The target is a bacterial cupin.

Target sequence: MVRAEELRWEDCSAALPRGPKCATLEGDRTVANVPFTYRLKIPDGYHIPPHVHPADGHLTVITGTLNIGWGDKFDVKATKPMPAGSFIVIPRGARHFYWTQGETIVQSHGIGPWGVTYVNPADDPRKR

Starting nanobody, numbered sequentially along the chain: EVQLVESGGRLVRTGGSLRLSCAASGFTDDNYYVGWFRQAPGKEREVVAAILLAVGYTTHASFVKGRFTISRDNAKNTVYLQMNSLKPEDTAVYYCAASSGGNSWYPEDYAYWGQGTQVTVSS

The predicted pose of the binder on its target:
Amino acid sequence: MVRAEELRWEDCSAALPRGPKCATLEGDRTVANVPFTYRLKIPDGYHIPPHVHPADGHLTVITGTLNIGWGDKFDVKATKPMPAGSFIVIPRGARHFYWTQGETIVQSHGIGPWGVTYVNPADDPRKR
Amino acid sequence: EVQLVESGGRLVRTGGSLRLSCAASGFTDDNYYVGWFRQAPGKEREVVAAILLAVGYTTHASFVKGRFTISRDNAKNTVYLQMNSLKPEDTAVYYCAASSGGNSWYPEDYAYWGQGTQVTVSS
């Protein structure tokens, strides 16, 4: 059992542009075939460029609004809002992008390994 | 080619108001933040406010406490910073910038920068 006030917030992986904090609830998302659950605390007005994951992502919005769009090109007008309480499954390999309104907390659940691969390599913060 | 040109910086008295303008051109679409940053002598460049041109979504730094408002014109060619209730602490060079990525808060996410306009607030 993990109460909300017990969450240990750390900087998220270098796969994401600077800003979000991450807290692990369950497992190790780098390990293959192991269930993971973690939360992301994402700043207001944050963008994640088009990317894919190596596993299905089960996302629940806890607070704030996560705007999601699909495809290879970031397009704010093509996004749909996911306010607090919203749920989505992002299929493995599905090309998608996000932006936030307000400080937004999302919970992500899946089976590892987890990761982020950007559609455009120039968007990868690990590559400058 | 993206170009950003600031104007409107000048000397004003404490409590006064000032509007800065940023003329923006050369964008291929409107999925960018245009932000106002400031840099006081001896300090790091910091975000003041940003606007997502496509939909007009705005963010403001907490230290402006509703005193500053970012806006854009209908053609999305000019971004404004309305500065009210100015304090000596607001003295800085103000920069207009446009993002290359999606984060509105950090200078490293802004690829295009203007030359800056000086704002001086006297006691």

All structures and changes in binding described here are computed predictions, not measurements.

The first design combines Ala54Leu and Tyr106Trp. In the starting nanobody, the initial reference, Ala54 in CDR2 rests against target Val76, and Tyr106 in CDR3 against target Arg18 and Gly19. The predicted verdict is strongly destabilizing for binding. No reliable pose emerges, so crowding by either larger side chain is only a possibility.

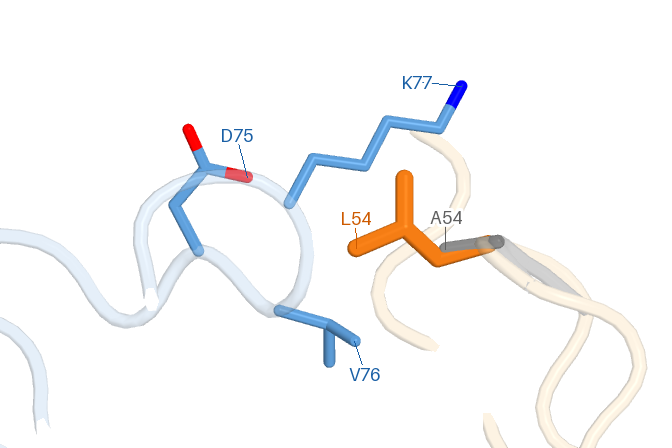
Ala54Leu laid onto the reference pose, with the old side chain gray, the new one orange, and target Asp75, Val76 and Lys77 blue. Only one of the repeated predictions is pictured each time, with dashes for its possible hydrogen bonds; the text follows the consensus of the predictions, so the two can differ.

Ser104Ala changes a CDR3 residue that only grazes target Asp44 and Gly45. The variant shows a computed gain in affinity and becomes the reference. Ala104 forms a backbone-to-backbone hydrogen bond with target Gly45, and binder Thr59 bonds to target Asp44, although three other hydrogen bonds to the target's backbone disappear. Removing the hydroxyl may let the loop settle differently.

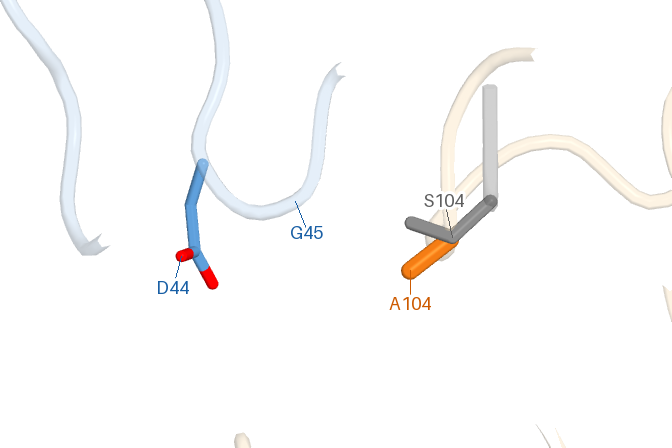
Ser104Ala beside target Asp44 and Gly45.

Gly101Phe adds a ring at a CDR3 position with no lasting target contact. When it enters the reference, predicted binding declines. Phe101 meets target Pro17 and Pro49 and its backbone bonds to His47, but binder Leu52 loses contact with that histidine. The new packing apparently does not repay the rearrangement.

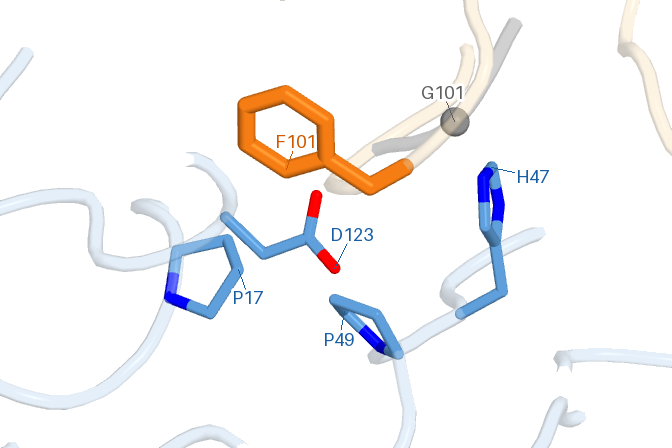
Gly101Phe among target Pro17, His47, Pro49 and Asp123.

Tyr33Thr shortens a CDR1 residue lying against target Gly45 and His47. In the model, the change seems inconsequential for binding, and it is not kept. Thr33 scarcely reaches His47, but new contacts elsewhere, including a salt bridge from binder Asp109 to target Arg128, may compensate.

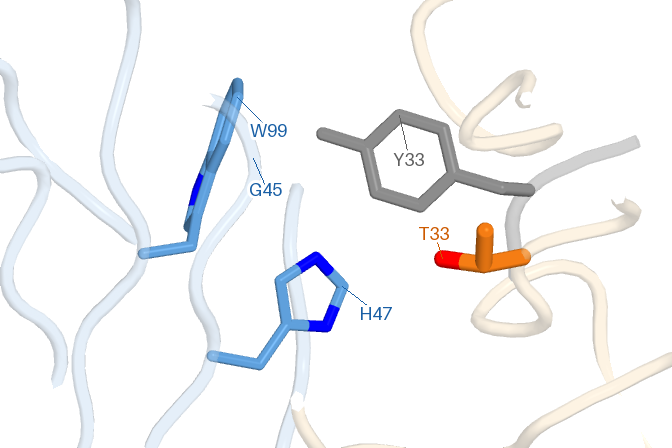
Tyr33Thr near target Gly45, His47 and Trp99.

The next design pairs Gly101Phe with Asn103Ser in CDR3. Gly101 has no steady partner, while Asn103 hydrogen-bonds to the backbone of target Asp44. With both changes in place, the nanobody is expected to bind far better, and it becomes the reference. Phe101 now nestles among target His47, Ile48, Pro49, Phe74 and Asp123, and binder Ser99, Ser100 and Gly102 gain hydrogen bonds to His47. Ser103 itself makes little contact. Since phenylalanine alone was unfavorable, the smaller serine probably frees the loop to seat the ring.

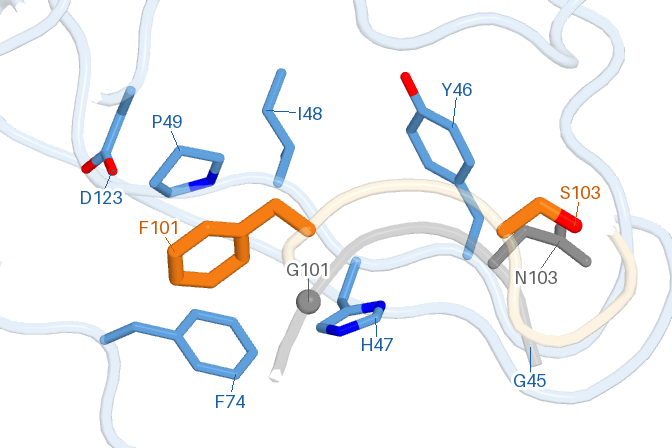
Gly101Phe and Asn103Ser with target Gly45 through Pro49, Phe74 and Asp123.

Tyr57Thr comes with Ser103Phe. In CDR2, Tyr57 lies against target Asp44, Trp99 and Gln101 and hydrogen-bonds to Asp44 and the backbone of target Gly102; Ser103 brushes target Arg18, Gly45 and Tyr46. The pair is modelled as severely destabilizing for binding. No dependable pose remains. Either the lost tyrosine contacts or the bulk at 103 could be responsible.

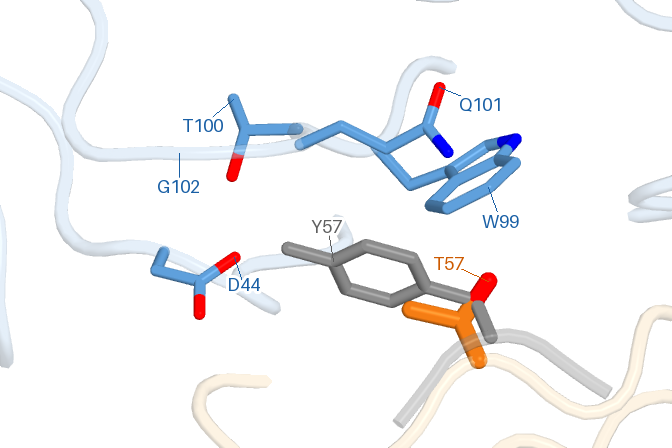
Tyr57Thr facing target Asp44, Trp99, Gln101 and Gly102.

Tyr57Glu alone replaces that same tyrosine, with its packing and hydrogen bonds. The result is a predicted loss in affinity. Glu57 still touches target Trp99 and bonds to Gln101, but gives up target Asp44 and Gly102. A carboxylate is probably a poor substitute for an aromatic ring near the acidic Asp44.

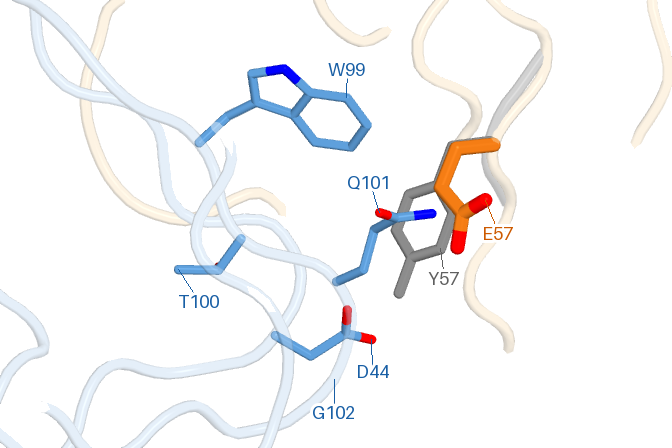
Tyr57Glu facing target Asp44, Trp99, Gln101 and Gly102.

Asp29Gln and Gly102Thr alter a CDR1 aspartate salt-bridged to target Lys73 and a CDR3 glycine whose backbone bonds to target His47. When both are introduced, computed binding declines sharply. Gln29 finds no stable partner. Thr102 keeps the backbone-to-backbone bond, but its other bond to His47 disappears, as do those from binder Ser99 and Ser100. Both lost charge pairing and a distorted loop may contribute.

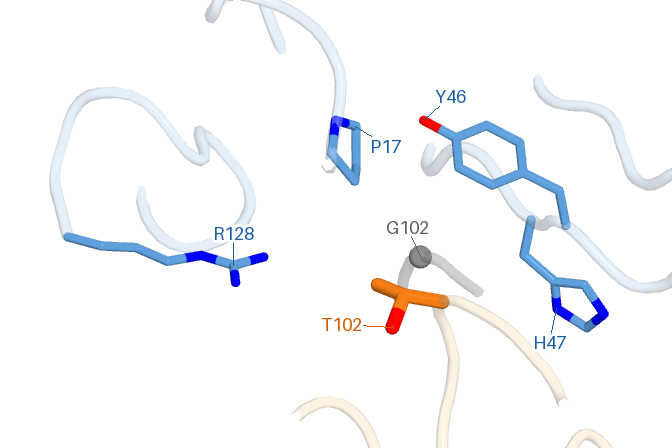
Gly102Thr near target Pro17, Tyr46, His47 and Arg128.

Phe101Gly with Gly102Phe shifts the ring from its niche around target Ile48 and Phe74 to the neighboring position that bonds to target His47. The exchange appears unfavorable to predicted binding. Phe102 retains the backbone pairing and touches target Pro17 and Pro49, while Gly101 holds nothing steadily. As with Gly101Phe alone, the prolines seem a poorer seat than the fuller niche.

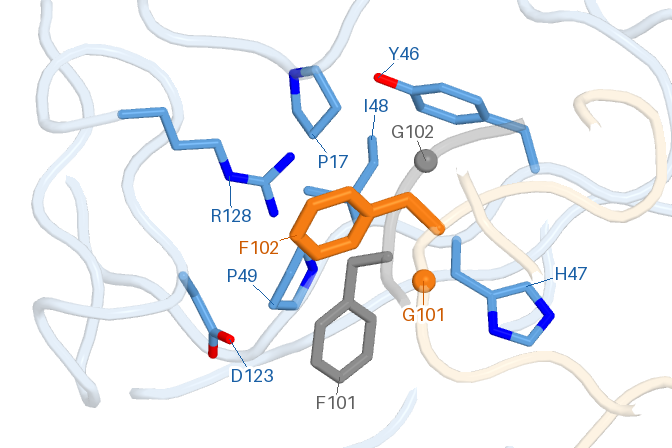
Phe101Gly and Gly102Phe with target Pro17, His47, Ile48 and Pro49.

Asp29Phe and Asn31Asp both fall in CDR1. Asp29 pairs with target Lys73, while Asn31 lies along target Phe74, Asp75 and Val76, bonding to the backbones of Phe74 and Val76. With these changes, the nanobody is expected to bind much worse. It cannot be placed with confidence. Asp31 would lack the amide's hydrogen-bond donor and put negative charge beside target Asp75, though the lost salt bridge may also matter.

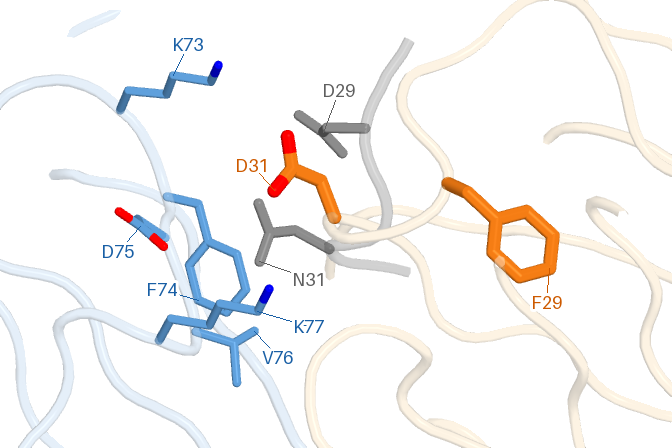
Asp29Phe and Asn31Asp along target Lys73 through Lys77.

Tyr33Thr returns, now in the reference containing Phe101 and Ser103, where Tyr33 still touches target Gly45 and His47. The computed verdict is strongly destabilizing for binding. Thr33 again hardly reaches the histidine, but now binder Ser99 loses its bond to it, and Phe101 loses target His47 and Ile48. The tyrosine, dispensable earlier, seems to support the rearranged CDR3.

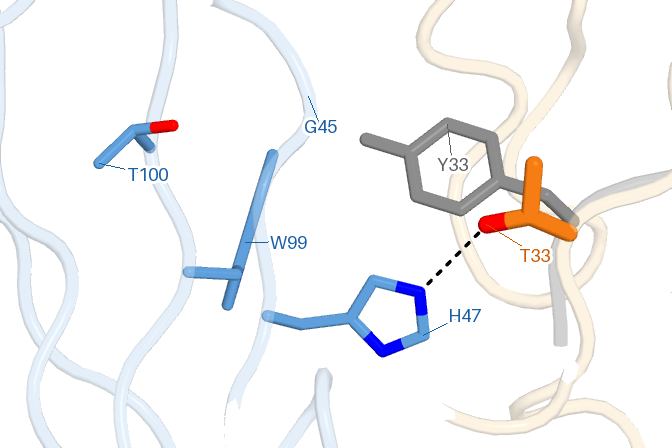
Tyr33Thr with target Gly45, His47, Trp99 and Thr100.

Ser99Phe replaces a CDR3 serine that hydrogen-bonds to target His47. This variant shows a modelled loss in affinity. Phe99 only skims target Gly45 and His47, binder Gly102 loses a bond to His47, and binder Glu108 loses its salt bridge to target Arg18. The ring apparently sacrifices a polar contact without useful packing in return.

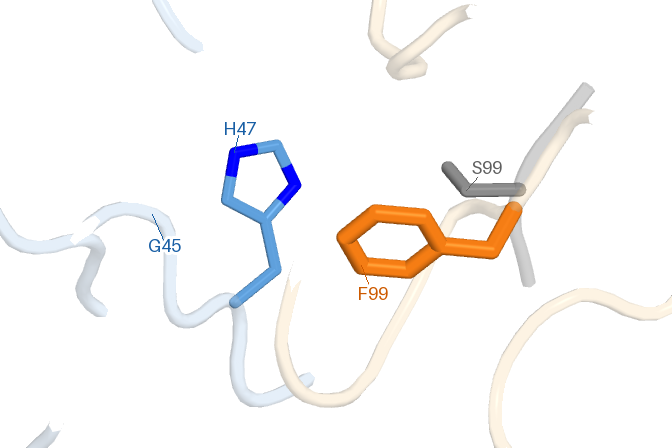
Ser99Phe beside target Gly45 and His47.

Trp105Tyr and Tyr106Arg change adjacent CDR3 residues: Trp105 bonds to the backbone of target Asp44, and Tyr106 leans on target Arg18 and Gly19. When both are introduced, predicted binding improves, making this the reference. Tyr105 both presses against and hydrogen-bonds to Asp44. Arg106 touches Arg18 despite their like charges, and the salt bridge from binder Glu108 is lost. A better fit at Asp44 may outweigh the electrostatic cost, but neither change is tested alone.

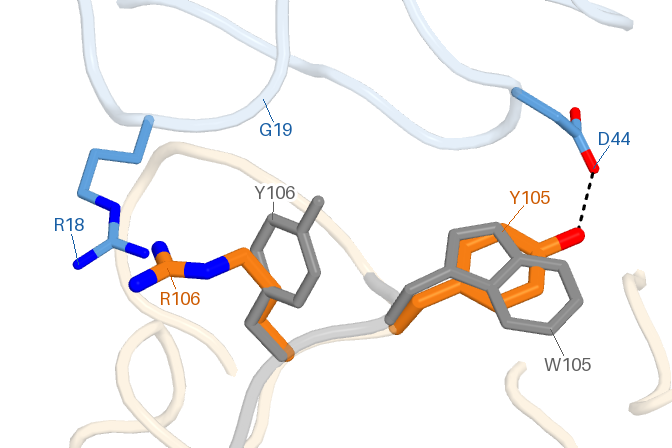
Trp105Tyr and Tyr106Arg with target Arg18, Gly19 and Asp44.

Tyr33Asn and Tyr105Lys remove the rings that meet target Gly45 and His47, and target Asp44, respectively. In the model, the pair seems highly unfavorable to binding. Asn33 bonds to His47, but binder Ser99 and Phe101 lose that histidine, echoing the second Tyr33Thr design. Lys105 hardly engages Asp44 despite its opposite charge. Polar complementarity apparently cannot replace the rings' packing.

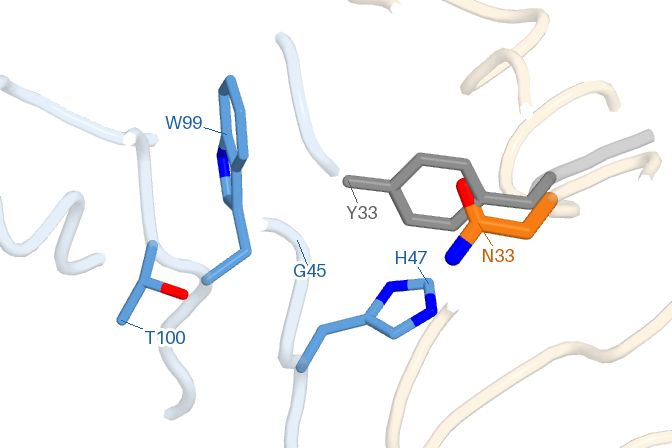
Tyr33Asn near target Gly45, His47 and Trp99.

Asn31Met and Tyr57Ala replace the amide bonded to the backbones of target Phe74 and Val76 and the ring spanning target Asp44, Trp99 and Gln101. The combination is predicted to destabilize binding greatly. No trustworthy pose results. Neither new side chain can reproduce the old hydrogen bonds, so both may contribute.

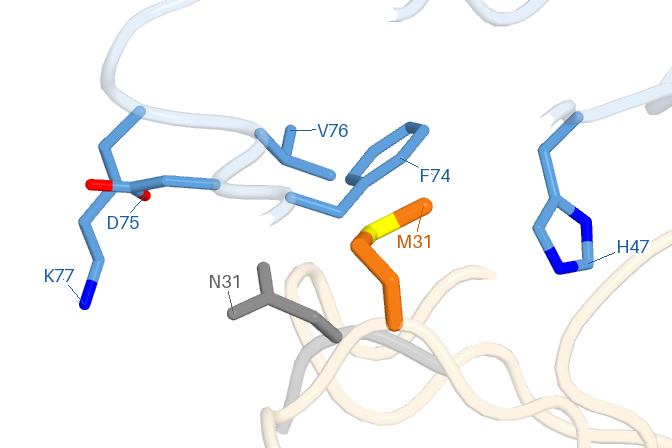
Asn31Met near target His47, Phe74, Asp75 and Val76.

Asn31Leu replaces the same backbone-binding amide, alongside Asp109Glu at a CDR3 position that only brushes target Arg18. The variant shows a large computed loss in affinity. Its pose is uncertain. Leucine resembles asparagine in size but has no polar group, making lost hydrogen bonds the likelier cause, although Glu109 cannot be excluded.

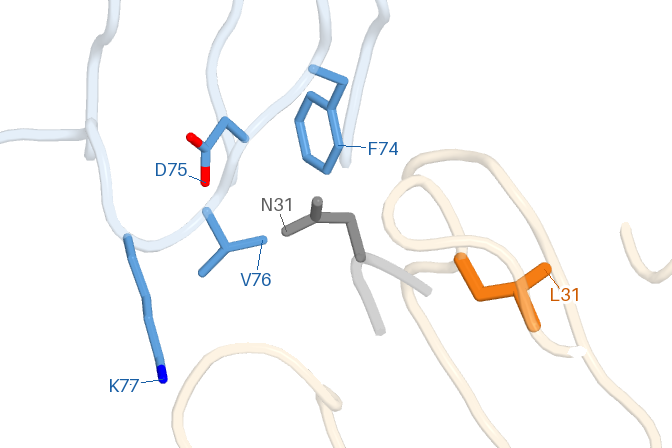
Asn31Leu laid onto the reference pose beside target Phe74 through Lys77.

The best design carries Gly101Phe, Asn103Ser, Ser104Ala, Trp105Tyr and Tyr106Arg, and is predicted to bind far better than the starting nanobody, with a confidently modelled interface.

Final sequence: EVQLVESGGRLVRTGGSLRLSCAASGFTDDNYYVGWFRQAPGKEREVVAAILLAVGYTTHASFVKGRFTISRDNAKNTVYLQMNSLKPEDTAVYYCAASSFGSAYRPEDYAYWGQGTQVTVSS

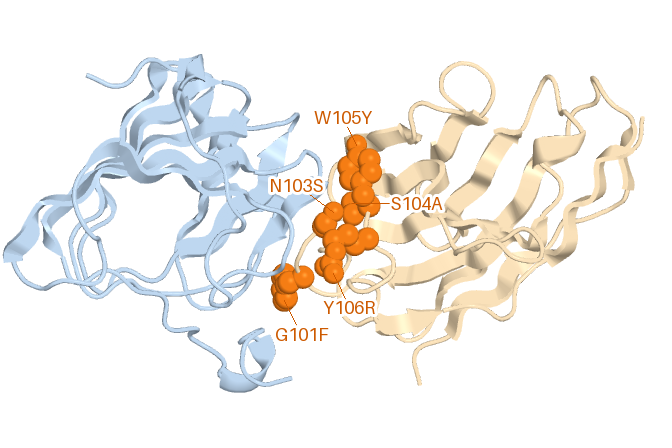
The whole final complex, with the target pale blue, the binder pale orange and side chains that differ from the start as orange spheres.

The predictions favor a binder whose CDR3 pairs its backbone with the target strand at Gly45 and His47. On the binder, that means small residues at Ser99, Gly102, Ser103 and Ala104 around an aromatic Phe101, which helps when accompanied by Ser103. Tyr33 appears to brace this arrangement, and Tyr105 and Arg106 are favored as a pair. In the other binder loops, the preferred residues are an amide at 31 for the backbone of target Phe74 and Val76, nonpolar Leu52, Ala54 and Val55 over target Val76 and Trp99, and a tyrosine at 57 that combines packing with hydrogen bonds.

The predictions disfavor bulk at binder position 99, an acid at 57, shifting the ring from 101 to 102, and shortening Tyr33 once Phe101 is seated. Replacing Asn31 also looks risky, though it is only tested alongside other changes.